# Fitting a Helical Minibinder to an Archaeal SRP54 Domain

An arginine projecting from a loop was the most distinctive residue of this site, which otherwise consisted largely of helices bearing aliphatic and aromatic side chains. The target was an archaeal signal recognition particle SRP54 helical bundle domain-containing protein, possibly represented here by a single domain. The binder had 74 residues and three helices. All structures were modelled, and every binding outcome was a prediction computed from them, not a measurement.

Target sequence: MALEGLSRGIFRSLGFLRSKRRLDEDELKEMTKSLRRALQEADFNVRQTKEIVERLEDRMREEEPRPGLDLQTHAMNILYMELV

Starting binder: SSEEEAVKVLKKMSEEDRKKYMRNSWETLLDKYEKALKKAKDEEEKKKVQEKIQKEMEDMLKILIAVIKINKNN

Modelled complex:
């Protein structure tokens, strides 16, 4: 998968967060399902994908966004740090 | 492009230094964003700050993905 493909997949997976203040469990699972697909299409193996997605889920449940940051930016922050 | 230039600089670094640099750069960006939001005097200005920083975050994510692709090829 080309660089643009993974980036596009990530933005697609997180795009719906721009209009949301809170995320229920069904929405969280749909987000991470979409992210899992994007990562696997970019040749992340099953173990790498599982680790990234599970950490994102846990941190979205456990952590509040930094002051003033919306939910999409919060998710992007978590994902960036897990990928780095 | 500017993304390609950033990747060129990052390729010259060790993997450990590269990760530290990218992590620190991201944290700096988030600190800048928080400060700008505190200074925003109304919702219109706040929205402009959010749009600006979102674009910068997207650009940095693209650079990170390019770096990950390099590591996978090693």
């Amino acid at each position: 998968m080309a660089l643009e493909g993974l980036s596009r997949g990530i933005f697609r997976s997180l795009g719906f967060l721009r209009s949301k203040r809170r995320l229920d469990e069904d929405e969280l699972k749909e987000m991470t399902k979409s992210l899992r697909r994007a990562l696997q299409e970019a040749d992340f193996n099953v173990r790498q994908t599982k680790e990234i997605v599970e950490r994102l889920e846990d941190r979205m449940r456990e952590e509040e966004p930094r002051p003033g940051l919306d939910l999409q930016t919060h998710a992007m922050n978590i994902l960036y740090m897990e990928l780095v | 492009s500017s993304e390609e230039e950033a990747v060129k600089v990052l390729k010259k670094m060790s993997e450990e230094d590269r990760k530290k640099y990218m992590r620190n750069s991201w944290e700096t960006l988030l600190d800048k964003y928080e400060k700008a939001l505190k200074k925003a005097k109304d919702e219109e200005e706040k929205k402009k700050v959010q749009e600006k920083i979102q674009k910068e975050m997207e650009d940095m994510l693209k650079i990170l993905i390019a770096v990950i692709k390099i590591n996978k090829n090693n």

In the starting model, the binder's second helix ran past target Arg66, Asn77 and Met81, while its third lay against target Phe11, Met76, Tyr80 and Leu83. Each candidate was made by substitution in the running best, initially the starting binder, and compared with it.

## 1. Leu37→Asn and Leu64→Arg

Leu37→Asn with Leu64→Arg seemed to diminish predicted affinity greatly, and both were discarded. Asn37 replaced packing on target Gly68 with a hydrogen bond to its backbone. Arg64, in helix 3, retained leucine's contacts with target Tyr80, Leu83 and Val84 and bonded to the Leu83 backbone, but binder Met57 and Leu61 lost target Met76. A charge in this nonpolar patch may have been costly, although neither substitution was tested alone.

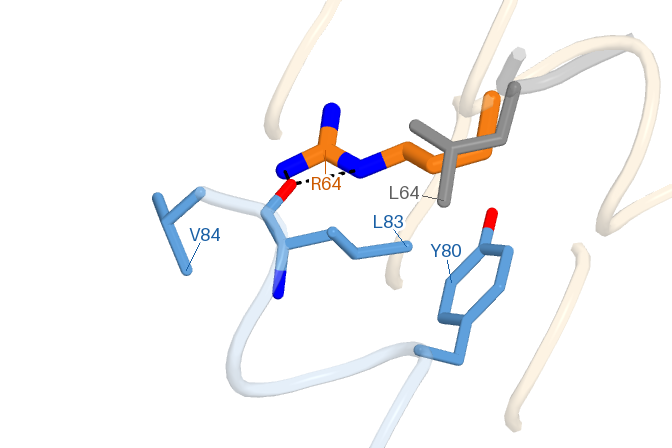
Leu64→Arg beside target Tyr80, Leu83 and Val84, with the old side chain gray, the new one orange and target residues blue. Each close-up shows one of several predicted models, with close polar atoms joined by dashes; the description keeps to bonds found in a majority of the models.

## 2. Lys19→Val and Leu30→Phe

Predicted binding after Lys19→Val and Leu30→Phe was worse than that of the running best, which stayed in place. Both lay in helix 2, where lysine and valine at position 19 only grazed target Val84. Leu30 had rested on target Arg66 and Asn77, whereas Phe30 met Thr73 and Asn77. Binder Asp31 lost its salt bridge to target Arg66, and binder Lys72 its bond to the target Asp43 backbone. The rigid ring may have fitted poorly.

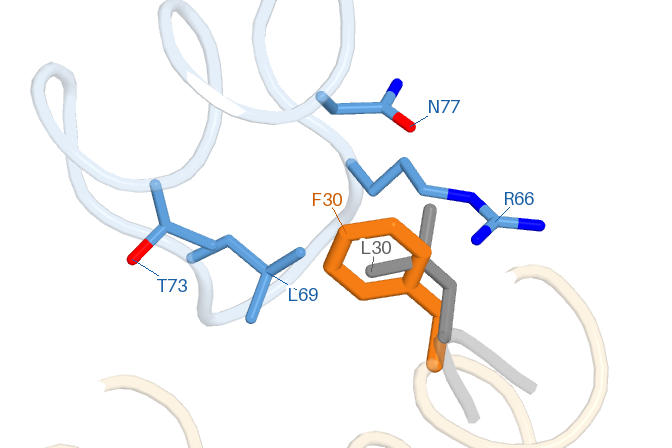
Leu30→Phe with target Arg66, Leu69, Thr73 and Asn77.

## 3. Glu34→Gln and Met60→Tyr

Against the running best, the variant with Glu34→Gln and Met60→Tyr won on predicted affinity, and both were carried forward. Glu34, in helix 2, had formed a salt bridge with target Arg66. Gln34 still leaned on that arginine, but also reached target Leu69 and bonded to the Pro67 backbone, using a donor group that glutamate lacks. Position 60 merely brushed target Tyr80 before and after. The loop contacts offered a plausible explanation, though the pair shared the credit.

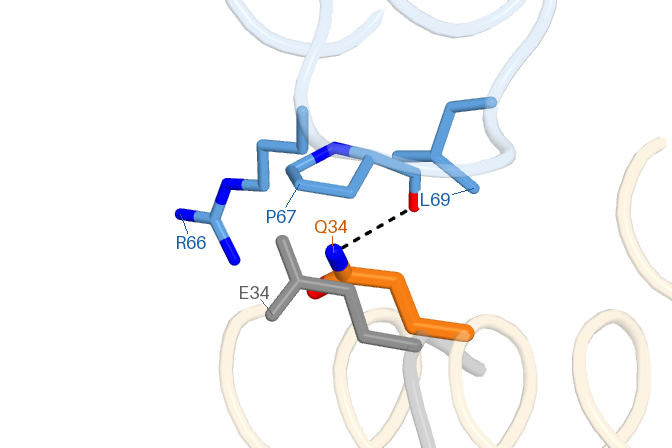
Glu34→Gln with target Arg66, Pro67 and Leu69.

## 4. Met22→Gln and Leu61→Phe

Met22→Gln with Leu61→Phe seemed to enhance modelled affinity, and this candidate became the running best. In helix 3, Phe61 kept leucine's contacts with target Ile10, Phe11 and Met76 and added Leu79 and Tyr80, suggesting better filling of a hydrophobic hollow. Gln22 gave up a backbone hydrogen bond to target Tyr80. Meanwhile, binder Arg18 gained a bond to the target Val84 backbone, and binder Leu37 left the target loop. The individual contributions remained unresolved.

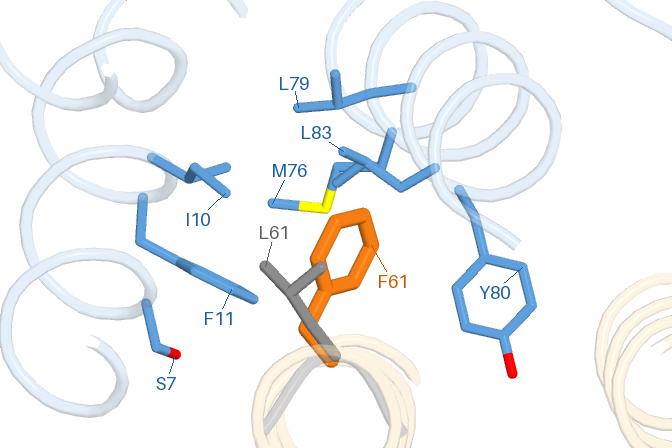
Leu61→Phe among target Ile10, Phe11, Met76, Leu79 and Tyr80.

## 5. Gln54→Leu

Binding after Gln54→Leu was computed to be on par with that of the running best, so glutamine stayed. In helix 3, it had lain against target Phe11 and hydrogen-bonded to target Arg18. Leucine touched target Gln72 instead, while binder Leu37 regained target Gly68. The new packing may have offset the lost contacts.

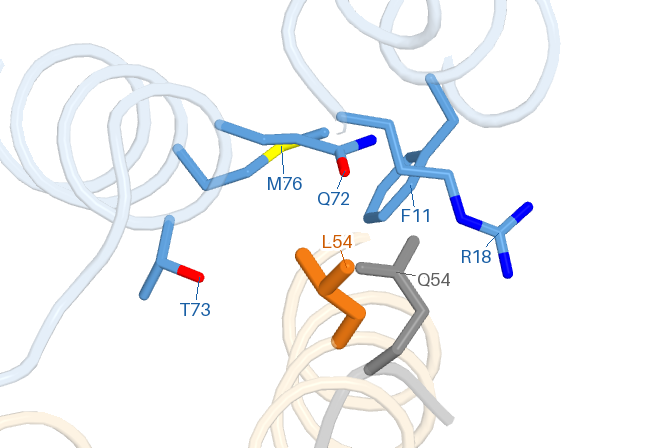
Leu54, replacing glutamine, with target Phe11, Arg18 and Gln72.

## 6. Leu30→Asp

Against the running best, the Leu30→Asp variant lost on predicted affinity and was set aside. Where leucine had packed on target Arg66 and Asn77, aspartate made a salt bridge and a hydrogen bond, respectively. However, binder Glu27 lost its own bridge to Arg66, and binder Gln34 lost target Pro67 and Leu69. The new bonds apparently failed to repay these losses and the cost of stripping water from a carboxylate.

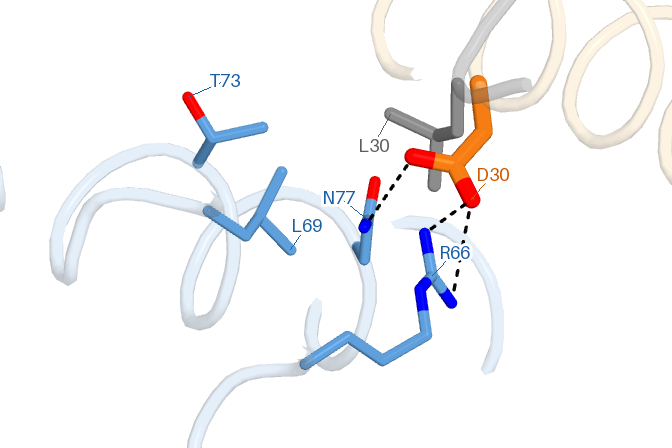
Leu30→Asp with target Arg66, Leu69, Thr73 and Asn77.

## 7. Leu30→His and Lys72→Gln

Leu30→His with Lys72→Gln seemed to diminish predicted affinity sharply, and neither was kept. His30 held only target Asn77, losing Arg66. In the binder's terminal loop, Gln72 exchanged lysine's contact with target Asp43 for a hydrogen bond to target Gln48. A polar ring was probably ill suited to position 30, but the second substitution could also have contributed.

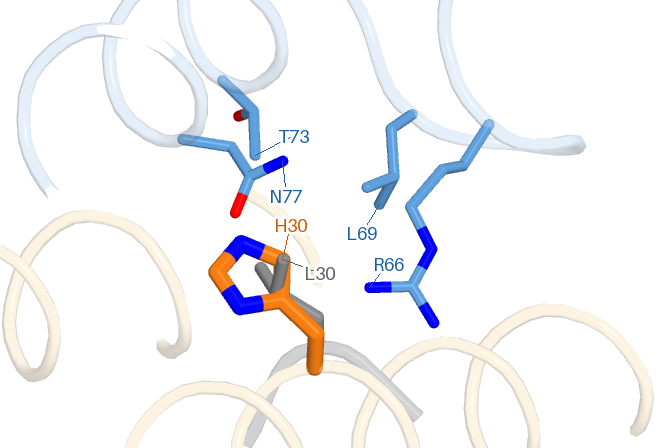
Leu30→His with target Arg66, Leu69, Thr73 and Asn77.

## 8. Arg23→Ile and Ile70→Gln

Expected binding after Arg23→Ile and Ile70→Gln was on par with that of the running best, which was retained. Ile23 lay against target Met81 and Val84 as arginine had, suggesting that hydrocarbon mattered more than charge there. Binder Trp26 and Glu27 lost target Met81 without evident net cost. Position 70 made no lasting target contact in either form.

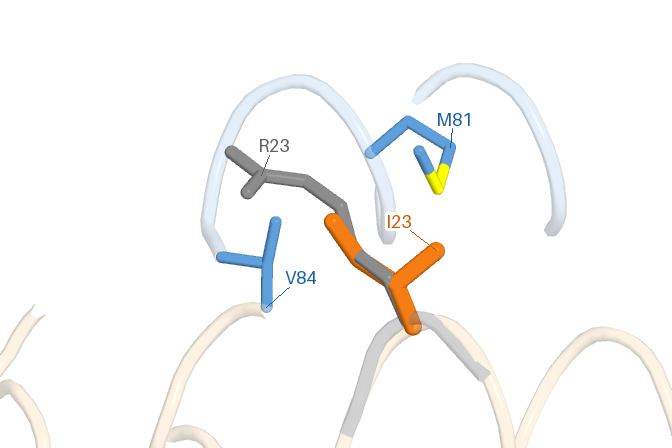
Arg23→Ile beside target Met81 and Val84.

## 9. Ile65→Leu and Lys72→Arg

Against the running best, the variant with Ile65→Leu and Lys72→Arg tied on predicted affinity and was not adopted. Leu65, in helix 3, preserved its isomer's contacts with target Leu6 and Ser7, while Arg72 shifted from target Asp43 to Gln48. Nearby, binder Met57 gained target Phe11, and binder Phe61 lost target Ile10. Both substitutions conserved side-chain character, which may explain the tolerance.

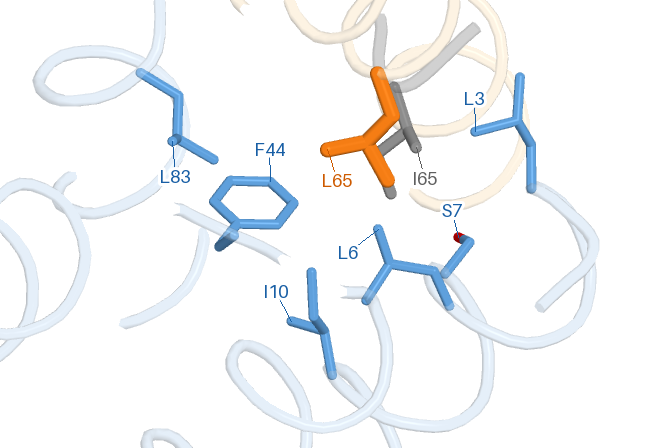
Ile65→Leu with target Leu3, Leu6, Ser7 and Phe44.

## 10. Arg18→Leu and Lys19→Met

Arg18→Leu with Lys19→Met seemed to cause a large fall in modelled affinity, and both were rejected. Binder Arg18, in helix 2, had bonded to the backbone of Val84, the last target residue shown. Leucine could not donate that bond and made no persistent contact, whereas Met19 touched Val84 as lysine had. Binder Gln22 gained a backbone bond to target Tyr80. Losing the arginine's bond was a likely cause, although two positive charges disappeared together.

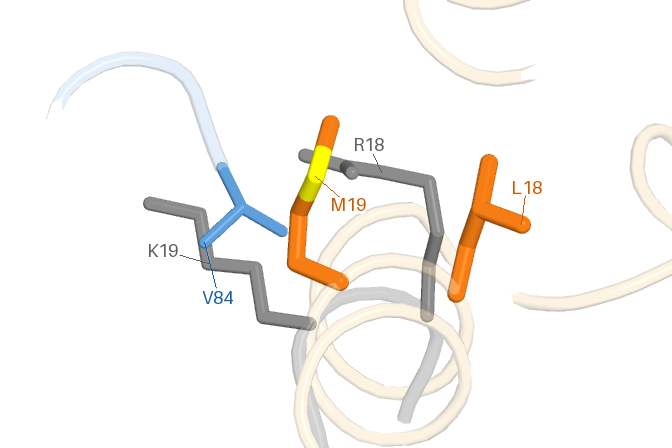
Arg18→Leu and Lys19→Met near target Val84.

## 11. Glu44→Ala

Predicted binding after Glu44→Ala matched that of the running best, and glutamate remained. Neither side chain at this helix 3 position engaged the target consistently, so removing the charge presumably left the interface undisturbed.

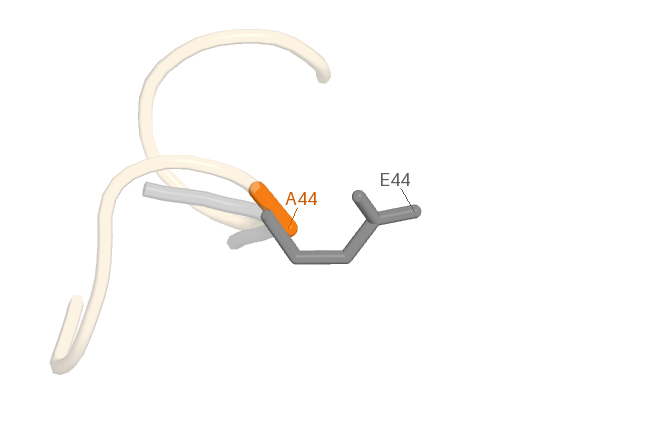
Glu44→Ala, with no target residue close enough to be drawn.

## 12. Trp26→Met

Against the running best, the Trp26→Met variant tied on computed affinity and was not carried forward. Tryptophan, in helix 2, had covered target Met76, Asn77, Tyr80 and Met81 and hydrogen-bonded to Asn77. Methionine kept only Tyr80 and Met81. Neighbours may have compensated, since binder Gln22 settled against target Tyr80, and binder Leu30 and Leu37 reached target Leu69.

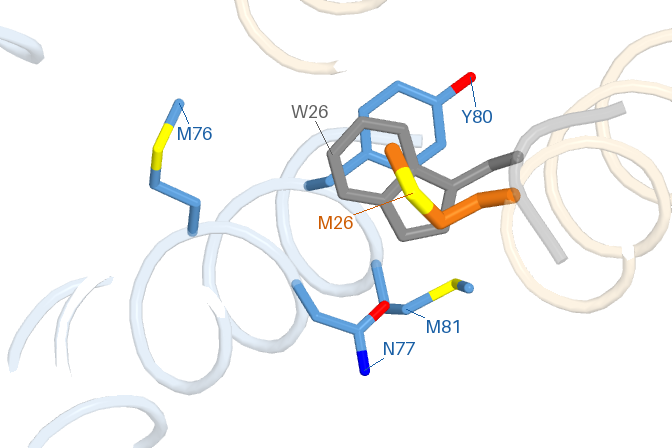
Trp26→Met with target Met76, Asn77, Tyr80 and Met81.

## 13. Leu30→Met and Gln34→Tyr

Leu30→Met with Gln34→Tyr seemed to leave predicted affinity intact, and the running best stood. Met30 kept target Asn77 but lost Arg66. Tyr34 preserved packing on target Arg66 and Leu69 without glutamine's hydrogen bonds. Binder Glu27 lost its salt bridge, while binder Tyr33 gained a bond to target Asp70. Lost Arg66 contacts alone were therefore unlikely to explain the earlier results at position 30; a flexible, nonpolar side chain may have been what mattered.

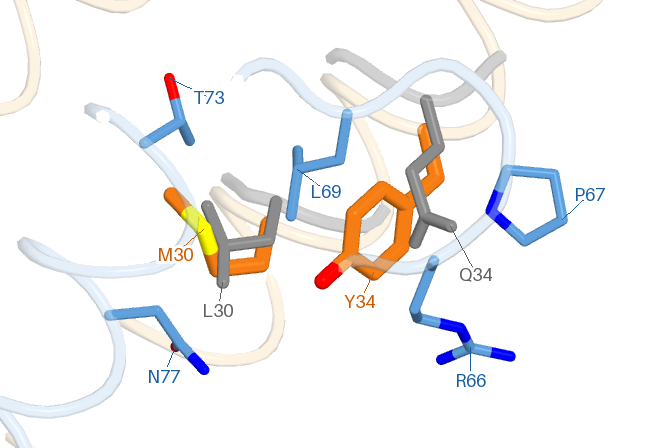
Leu30→Met and Gln34→Tyr with target Arg66, Pro67, Leu69 and Asn77.

## 14. Lys62→Asn

Predicted binding after Lys62→Asn was better than that of the running best, and the substitution was retained. Lysine, in helix 3, had scarcely reached target Ser7. Asparagine hydrogen-bonded to that serine's side chain and to the backbone of target Leu3 and Ser7, and nestled against target Leu3 and Glu4. Binder Glu4 and Val7 also gained target Leu3. The short amide, both donor and acceptor, probably helped seat the target's first helix against the binder.

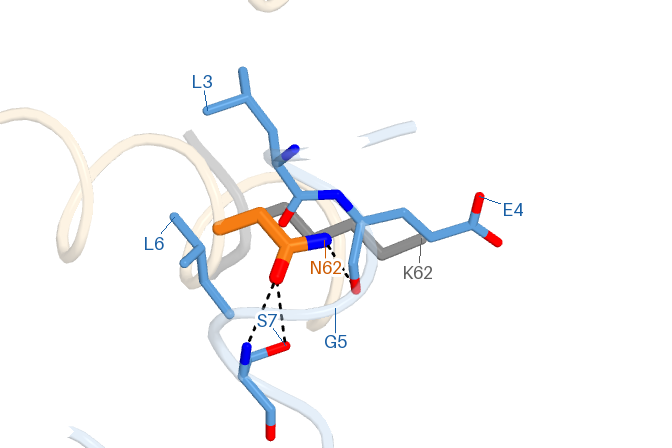
Lys62→Asn with target Leu3, Glu4 and Ser7.

## 15. Glu4→Leu and Glu51→Lys

Against the running best, the variant with Glu4→Leu and Glu51→Lys tied on predicted affinity, and neither was kept. In helix 1, Leu4 touched target Leu3 just as glutamate had, while position 51 stayed clear of the target. Binder Glu3 came close to target Glu4, and repulsion between them may have cancelled any hydrophobic benefit.

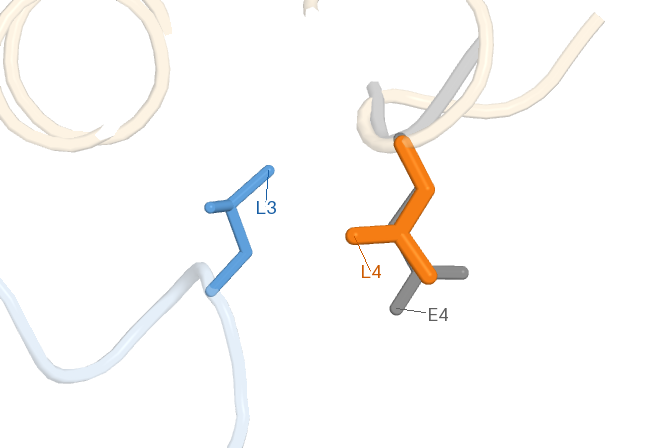
Binder Glu4→Leu beside target Leu3.

## 16. Glu3→Trp

Glu3→Trp seemed to diminish modelled affinity and was discarded. This helix 1 glutamate had only skimmed target Leu3. Tryptophan pressed against target Leu3 and Glu4, but binder Glu4 and Val7 both lost their hold on Leu3. The bulky indole apparently displaced better packing than it supplied.

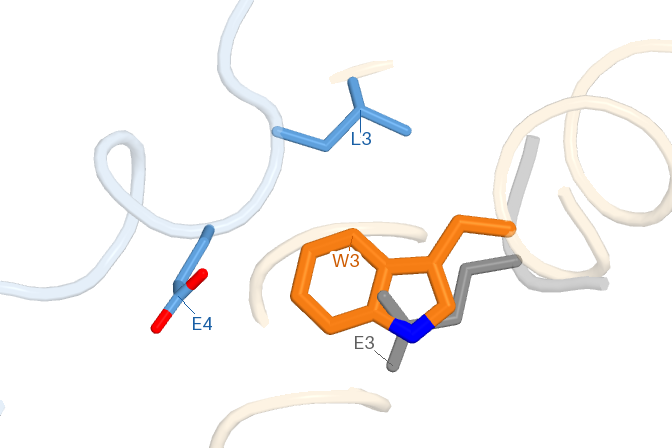
Binder Glu3→Trp beside target Leu3 and Glu4.

## What the target wanted from a binder

The best design was candidate 14, which carried Met22→Gln, Glu34→Gln, Met60→Tyr, Leu61→Phe and Lys62→Asn. It was predicted to bind far better than the starting binder, with a confidently modelled interface.

Final binder: SSEEEAVKVLKKMSEEDRKKYQRNSWETLLDKYQKALKKAKDEEEKKKVQEKIQKEMEDYFNILIAVIKINKNN

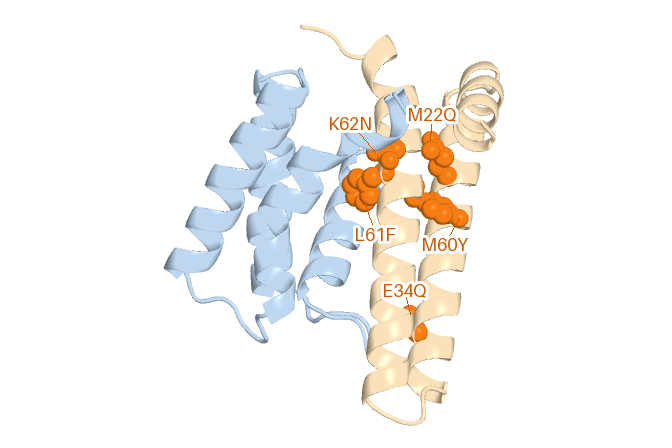
The final complex, with the target pale blue, the binder pale orange and side chains differing from the start as orange spheres.

The predictions favored a hydrophobic face on binder helix 3, with Phe61 among target Phe11, Met76, Leu79 and Tyr80, supported by binder Met57, Leu64, Ile65 and Ile68. On helix 2, they favored aliphatic leucine or methionine at position 30, beside target Asn77, and accepted tryptophan or methionine at position 26.

Around that core, the favored designs placed hydrogen-bond donors against the target backbone: binder Asn62 at target Leu3 and Ser7, binder Arg18 at target Val84, and binder Gln34 at target Pro67, although tyrosine was tolerated at position 34 alongside Met30. Among the retained substitutions, only Lys62→Asn was tested alone.

The predictions argued against aspartate at binder position 30 and tryptophan at position 3. With less certainty, because the substitutions were paired, they also disfavored rings at position 30, arginine at position 64 and removal of binder Arg18. A new bond or contact was best avoided when it came at the expense of its neighbours' packing.